# A nanobody against a DUF2577 domain-containing protein

The target is a DUF2577 domain-containing protein from unclassified Lachnospiraceae.

Target sequence: MKKKILDLMKTEFLKNLSLADLELLEGEEGEIKKRDANGIETGDIEHFAKILVEVKKGNGALSRLQIPVKIPNGKLKFKSEEIENGTQSYLVYFKDLEISFIDSKGNAYFRAKDYEIEEDKNDDFK

Starting nanobody (numbered sequentially, not by an antibody scheme): DVQLQASGGGSVQAGGSLRLSCVASQNISKNSLLGWYRQVPGSQRERVALIFDDVSSYAGSVEGRFTISRDNAKNSIYLQMNNLKPEDSAVYYCRAFLDKLYWGQGTQVTVSS

Predicted complex (target, then binder):
């Protein structure tokens, strides 16, 4: 497949997103029933985690952007209660973050191989 | 387990330069998020610079004076520090996000006026 301007833009976007501070907003675990090439359920189940993050302000045009990221075979590494009630704040680091596809409406779908979290000590990157 | 070995710290007069090095015991790649942080006693550790692939970012207080770089073939991360100021005095730590987050043990930088 010939390389297109869109692919270059996705690459540069992901590089800059990887340098940004990503605040954990919420997460959930889920399952997808696998299907064969004919659309028939195989009996296999894929487990995943879905992590919603927000780019912290102070990151230029990316600031406040909310990004859902799917982690195949992933699990939550935090207690959702702590995030929902605001008693804990985490920064998120994704391993091998990528845009898996962009649908016909222009919505981007993100995935990563894994993620790590770090307590957000309210330090500024100046 | 991954070890990050930082070196190159020392004492220098204001206006001087230092180059910090950090060697990882595991391969680093363009997909590794690498950085330098610093800590003054009694304060929180603060981020100084990050590099991912060929893009980098800096704390405002060091932008234009410090340059982060990497050499993946040598599993090394560098911080070139120019025009040093007394407020740059701190213990400097390298950090790498490979399969997880790893910290180096730090190297002391002292800038005298």
């Amino acid at each position: 497949m010939k390389k297109k301007i869109l692919d270059l833009m996705k690459t540069e976007f992901l590089k800059n997103l990887s340098l940004a501070d990503l605040e954990l907003l919420e997460g959930e675990e889920g399952e997808i029933k696998k299907r064969d090439a004919n659309g028939i359920e195989t009996g296999d189940i894929e487990h995943f985690a879905k992590i919603l993050v927000e780019v912290k302000k102070g990151n230029g045009a990316l600031s406040r952007l909310q990004i859902p990221v799917k982690i195949p075979n992933g699990k939550l590494k935090f207690k959702s209660e702590e995030i929902e009630n605001g008693t804990q704040s985490y920064l998120v680091y994704f391993k091998d973050l990528e845009i898996s596809f962009i649908d016909s409406k222009g919505n981007a779908y993100f995935r990563a191989k894994d993620y790590e979290i770090e307590e957000d000590k309210n330090d500024d990157f100046k | 387990d991954v070890q990050l070995q930082a070196s190159g710290g020392g004492s220098v007069q204001a206006g001087g330069s230092l180059r910090l090095s950090c060697v990882a015991s595991q391969n680093i790649s363009k997909n590794s998020l690498l950085g330098w942080y610093r800590q003054v006693p009694g304060s929180q550790r603060e981020r100084v610079a990050l590099i991912f692939d060929d893009v980098s970012s800096y704390a405002g207080s060091v932008e234009g004076r410090f340059t982060i770089s990497r050499d993946n073939a040598k599993n090394s991360i560098y911080l070139q520090m120019n025009n040093l100021k007394p407020e740059d005095s701190a213990v400097y730590y390298c950090r790498a996000f490979l399969d997880k987050l790893y910290w180096g043990q730090g190297t002391q930088v002292t800038v005298s006026s």

All structures and effects on binding described here are computed estimates, not measurements.

## Trial 1: L101M

The binder's Leu101, in CDR3, rests against Tyr93 and Glu118 on the target's strands. L101M probably makes a better binder and becomes the running best. Methionine keeps the Tyr93 contact and gains a backbone hydrogen bond to the target's Glu116, although the Glu118 contact goes and the binder's Lys100 leaves Glu116. The flexible, unbranched side chain may let the backbone settle closer to the strand.

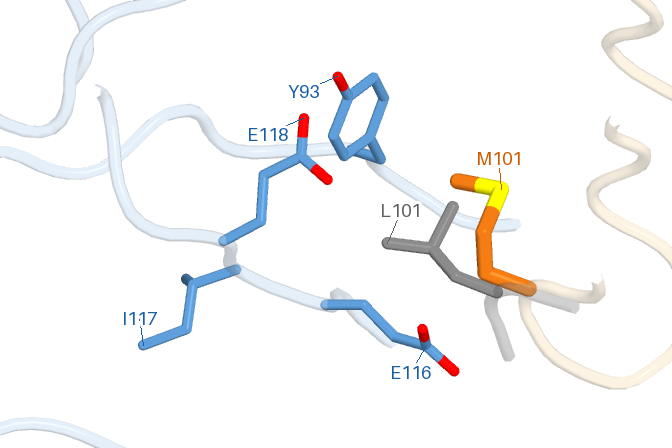
L101M near the target's Tyr93, Glu116 and Glu118, with the old side chain gray, the new one orange and target residues blue. Here and below, any dashes link polar atoms that lie close in one sampled model; some don't hold up in repeat predictions, and the text doesn't count them.

## Trial 2: L33F/M101I

The binder's Leu33, in CDR1, and Met101 both lean on the target's Tyr93. In this model, L33F/M101I appears to bind far worse. No reliable bound arrangement emerges. Either the larger ring or the branched isoleucine could fit poorly, and the trial cannot separate them.

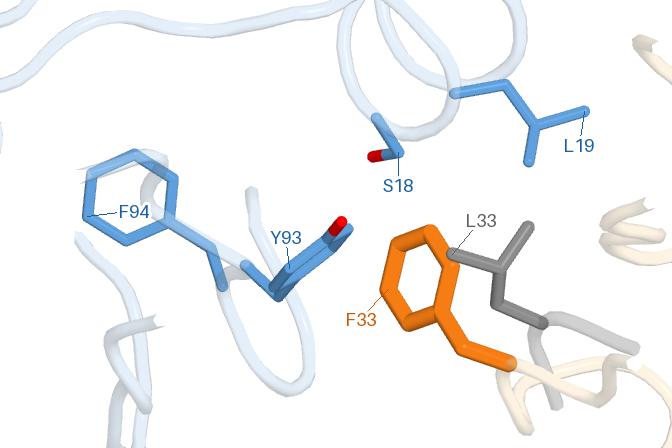
L33F beside the target's Ser18, Leu19, Tyr93 and Phe94.

## Trial 3: L33V

This change shortens the binder's Leu33, which reaches the target's Tyr93. The predicted effect on affinity is strongly detrimental. Valine only grazes the target's Ser18 and Leu19, and the binder's Met101 loses its backbone hydrogen bond. Valine is still hydrophobic, but seems too short to reach the tyrosine.

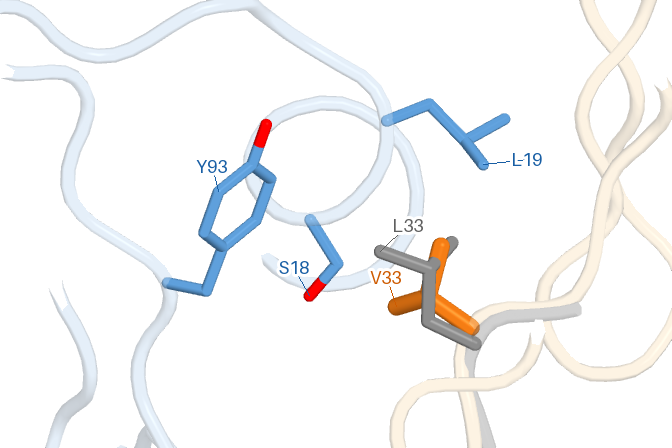
L33V with the target's Ser18, Leu19 and Tyr93.

## Trial 4: I51V/D53A

In the binder's CDR2, Ile51 hardly meets the target's Leu19, while Asp53 forms a salt bridge with Lys15 on the same target helix. Set against the running best, I51V/D53A is predicted to bind less well. Val51 stays marginal, Ala53 touches Lys15 without pairing with its charge, and the binder's Leu50 loses Leu19. The missing salt bridge is a plausible cause, though neither change is tested alone.

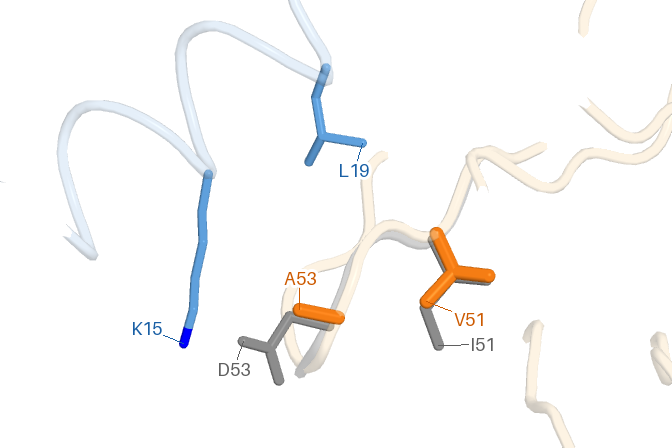
I51V/D53A near the target's Lys15 and Leu19.

## Trial 5: S57V

The binder's Ser57, in CDR2, makes only glancing contact with the target's Leu19. Computed affinity following S57V turns out lower. Valine does sit against Leu19, but the binder's Leu50 no longer does, so the new hydrophobic contact may simply displace an existing one.

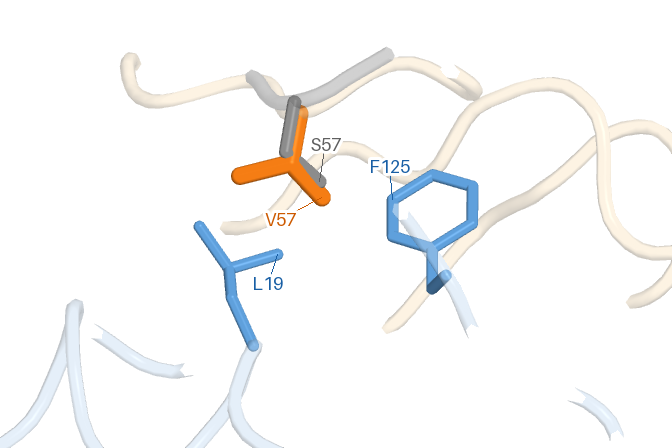
S57V with the target's Leu19 and Phe125.

## Trial 6: F52K

The binder's Phe52, in CDR2, covers Lys15, Ser18 and Leu19 of the target helix. F52K probably makes a much worse binder. The model finds no convincing placement for it. Lysine would put a positive charge beside Lys15 and offer Leu19 a poorer hydrophobic partner.

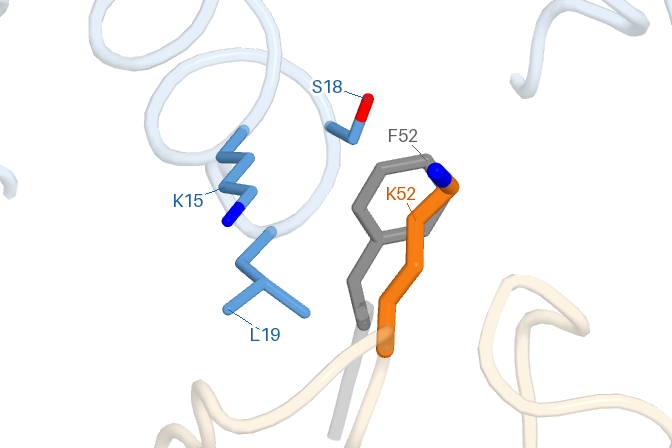
F52K beside the target's Lys15, Ser18 and Leu19.

## Trial 7: F52H

Histidine offers a smaller, more polar ring where the binder's Phe52 meets the target's Lys15, Ser18 and Leu19. In this model, F52H appears to weaken binding greatly. It touches all three residues and adds a hydrogen bond to Ser18, but the binder's Leu33 and Arg95 both lose the target's Tyr93. One new polar bond seems not to repay the loss of hydrophobic surface and of those contacts.

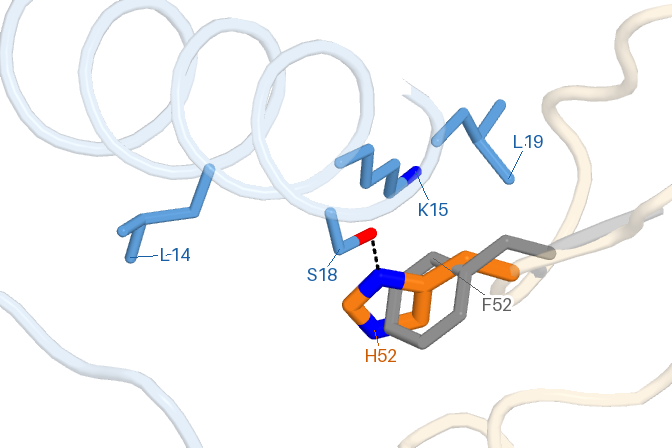
F52H with the target's Leu14, Lys15, Ser18 and Leu19.

## Trial 8: L33G

Glycine removes the side chain with which the binder's Leu33 contacts the target's Tyr93. The expected effect on affinity is severely detrimental. No dependable complex is predicted. The change probably leaves a gap beside the tyrosine and may also loosen CDR1.

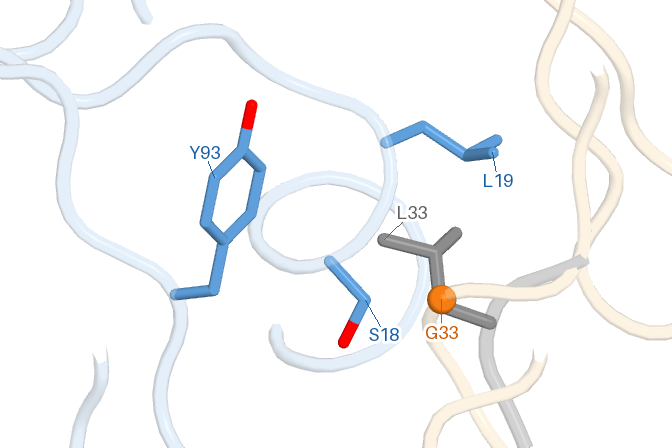
L33G near the target's Ser18, Leu19 and Tyr93.

## Trial 9: F52Y

This change adds a hydroxyl to the binder's Phe52, which lies over the target's Lys15, Ser18 and Leu19. Its modelled binding is about the same as that of the running best, and phenylalanine stays. Tyrosine keeps all three contacts, and the binder's Arg95 now also lies against the target's Tyr93. The shared hydrophobic ring probably does the work, with the hydroxyl merely tolerated.

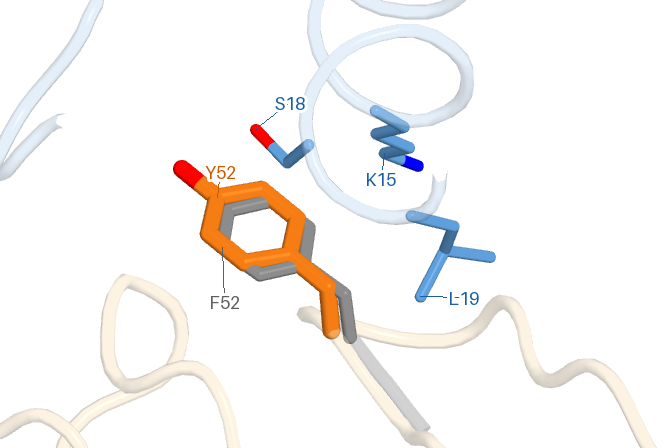
F52Y against the target's Lys15, Ser18 and Leu19.

## Trial 10: I51W/F97M

The binder's Ile51 just brushes the target's Leu19, whereas Phe97, in CDR3, spans the target's Tyr93, Phe94, Lys95 and Glu116. Predicted affinity following I51W/F97M is much lower. Trp51 gains nothing, and Met97 retains only Lys95 and Glu116. Nearby CDR3 residues pick up contacts, but Met101 loses its backbone hydrogen bond. Lost aromatic contact at 97 and added bulk at 51 could both contribute.

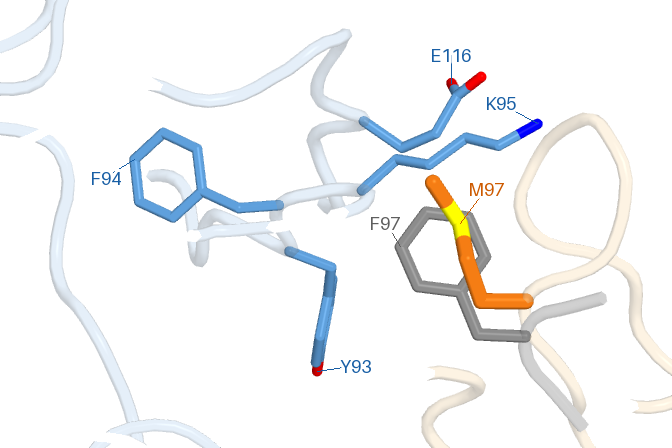
F97M with the target's Tyr93, Phe94, Lys95 and Glu116.

## Trial 11: L50Y

The binder's Leu50, in CDR2, nestles against the target's Leu19. L50Y probably yields a far poorer binder. The model cannot place it on the target with confidence. A long, rigid tyrosine may not fit where two leucines meet.

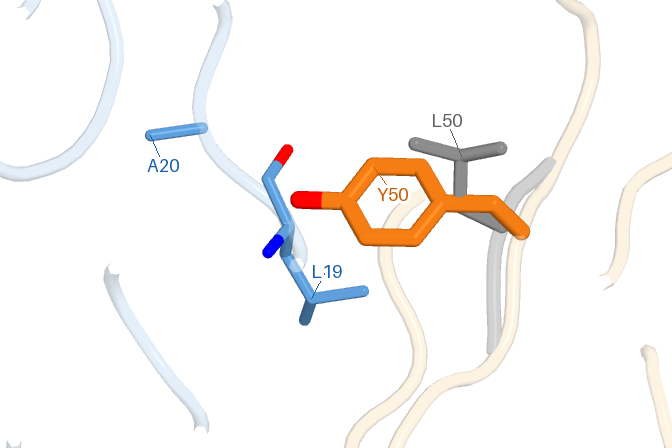
L50Y, laid onto the earlier design's pose, near the target's Leu19 and Ala20.

## Trial 12: D53N/D54G

The binder's Asp53 and Asp54, in CDR2, each form a salt bridge with the target's Lys15. In this model, D53N/D54G appears to leave the nanobody far worse at binding. Its position on the target becomes uncertain. Removing both charges likely deprives Lys15 of its partners, though glycine could also unsettle the loop.

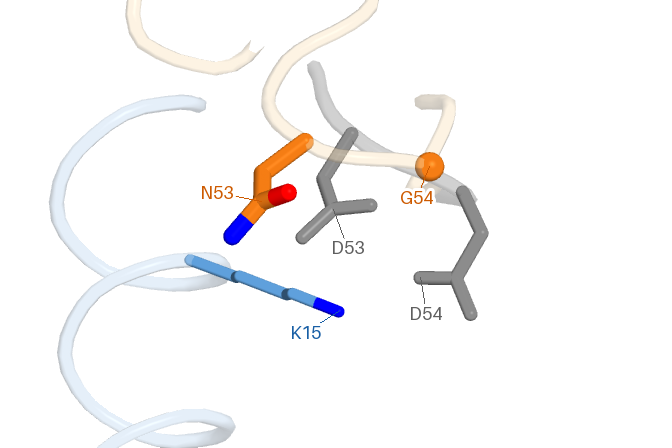
D53N/D54G beside the target's Lys15.

## Trial 13: L33S

A small polar residue replaces the binder's Leu33 next to the target's Tyr93. The computed effect on affinity is highly detrimental. No trustworthy binding arrangement results. Together with valine and glycine, serine suggests that this site needs leucine's reach as well as its hydrophobicity.

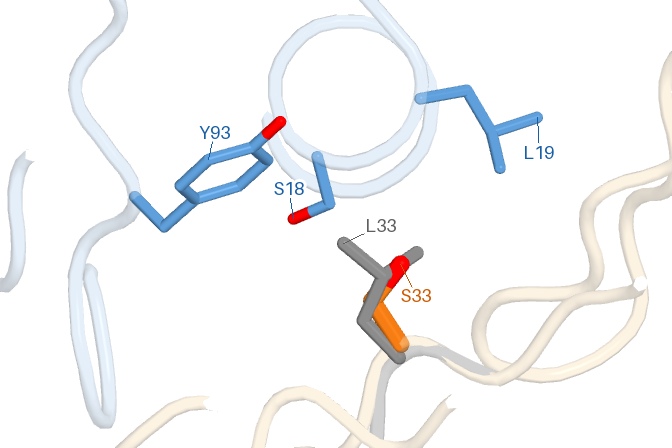
L33S, laid onto the earlier design's pose, with the target's Ser18, Leu19 and Tyr93.

## Trial 14: I51F

The binder's Ile51 has only a faint contact with the target's Leu19. Against the running best, I51F is predicted to be far inferior in binding. Phenylalanine's contact is equally faint, so the interface does not explain the result. Position 51 usually points into a nanobody's core, where a ring might distort CDR2.

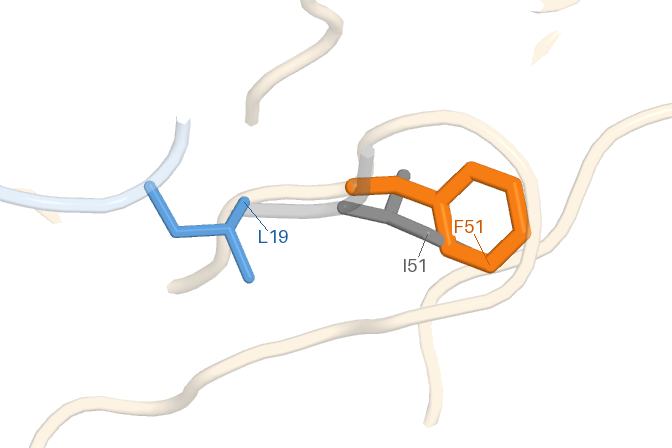
I51F near the target's Leu19.

## Trial 15: F52L

Leucine replaces the binder's Phe52 over the target's Lys15, Ser18 and Leu19. Predicted affinity following F52L turns out higher, and this variant becomes the running best.

Leu52 touches only Leu19, and contacts shift elsewhere. The binder's framework gains hydrogen bonds, from Tyr37 to the target's Glu118 and, through backbone, from Arg45 to the target's Lys121. Meanwhile the binder's Arg95 loses its hydrogen bond to Tyr93, and Met101 loses its Tyr93 contact and its backbone bond to Glu116. A compact side chain that remains hydrophobic, unlike lysine or histidine, may let the whole nanobody seat more favorably.

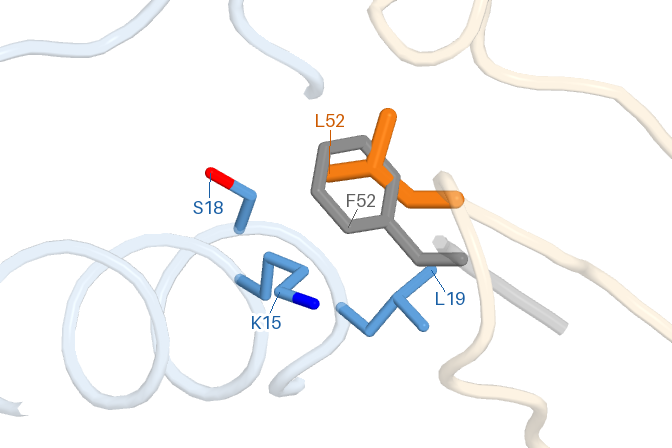
F52L with the target's Lys15, Ser18 and Leu19.

## Trial 16: V55Y/S57R

In CDR2 of the running best, Val55 touches the target's Lys15 and Leu19, and Ser57 now lies against the target's Phe125. V55Y/S57R probably makes a better binder and is carried forward.

Tyr55 lies along the target's Glu12, Lys15 and Asn16, hydrogen bonding to Glu12. Arg57 forms a salt bridge with the target's Asp21, hydrogen bonds to the backbone of Leu19 and Phe125, and rests against both residues and Lys126. The binder's Asn31 and Leu52 gain contacts with Lys15, while Asp54 loses both its salt bridge there and its unfavorable closeness to Glu12. Both longer side chains appear to reach new polar partners, and neither can be credited alone.

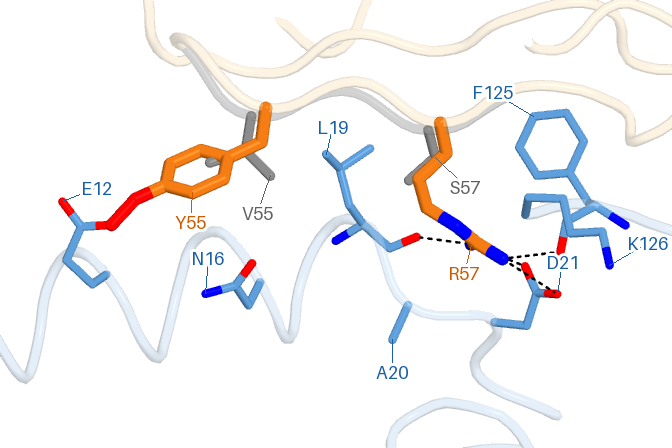
V55Y/S57R among the target's Glu12, Asn16, Leu19, Asp21, Phe125 and Lys126.

## Trial 17: R57E

This change reverses the charge of the binder's Arg57, which links the target's Leu19 and Asp21 to Phe125 and Lys126. In this model, R57E appears to weaken binding drastically. No credible complex forms. Glutamate would be expected to repel Asp21, and it cannot donate arginine's hydrogen bonds to the target backbone.

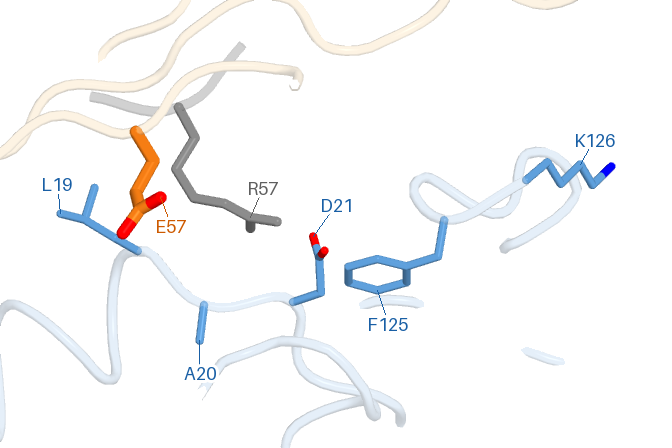
R57E near the target's Leu19, Asp21, Phe125 and Lys126.

## The resulting design

The best design overall comes from trial 16 and carries F52L/V55Y/S57R/L101M. It is predicted to bind far better than the starting nanobody, with a confidently modelled interface.

Final sequence: DVQLQASGGGSVQAGGSLRLSCVASQNISKNSLLGWYRQVPGSQRERVALILDDYSRYAGSVEGRFTISRDNAKNSIYLQMNNLKPEDSAVYYCRAFLDKMYWGQGTQVTVSS

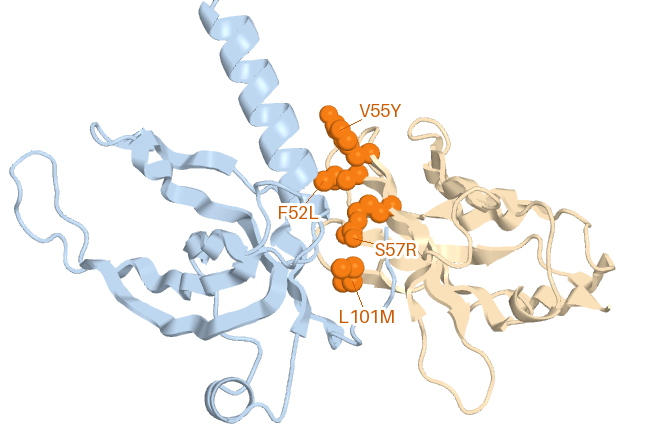
The final complex, with the target pale blue, the binder pale orange and the side chains that differ from the start as orange spheres.

## What the target wants

Along the target helix, the predictions favor hydrophobic contact with Leu19 and polar partners for the charged residues. At binder position 52, leucine does best, phenylalanine and tyrosine are workable, and histidine and lysine are to be avoided. The binder's Asp53 pairs with the target's Lys15, and both designs lacking it fare worse, though each carries a second change. Tyr55 and Arg57 are favored together, reaching the target's Glu12 and Asp21, with arginine also engaging the target's C-terminal loop. Glutamate and, in the earlier setting, valine are disfavored at 57.

On the target's strands, the predictions favor the binder's Leu33 against Tyr93, a broad ring such as Phe97 across Tyr93 to Lys95, and methionine over leucine at 101. The binder's Tyr37, Arg47 and Arg95 supply polar partners for the target's Glu118 in the final model, although they are never varied.

The predictions also argue against shrinking the binder's Leu33, enlarging Leu50 to tyrosine, or putting an aromatic ring at 51, even though that position scarcely meets the target.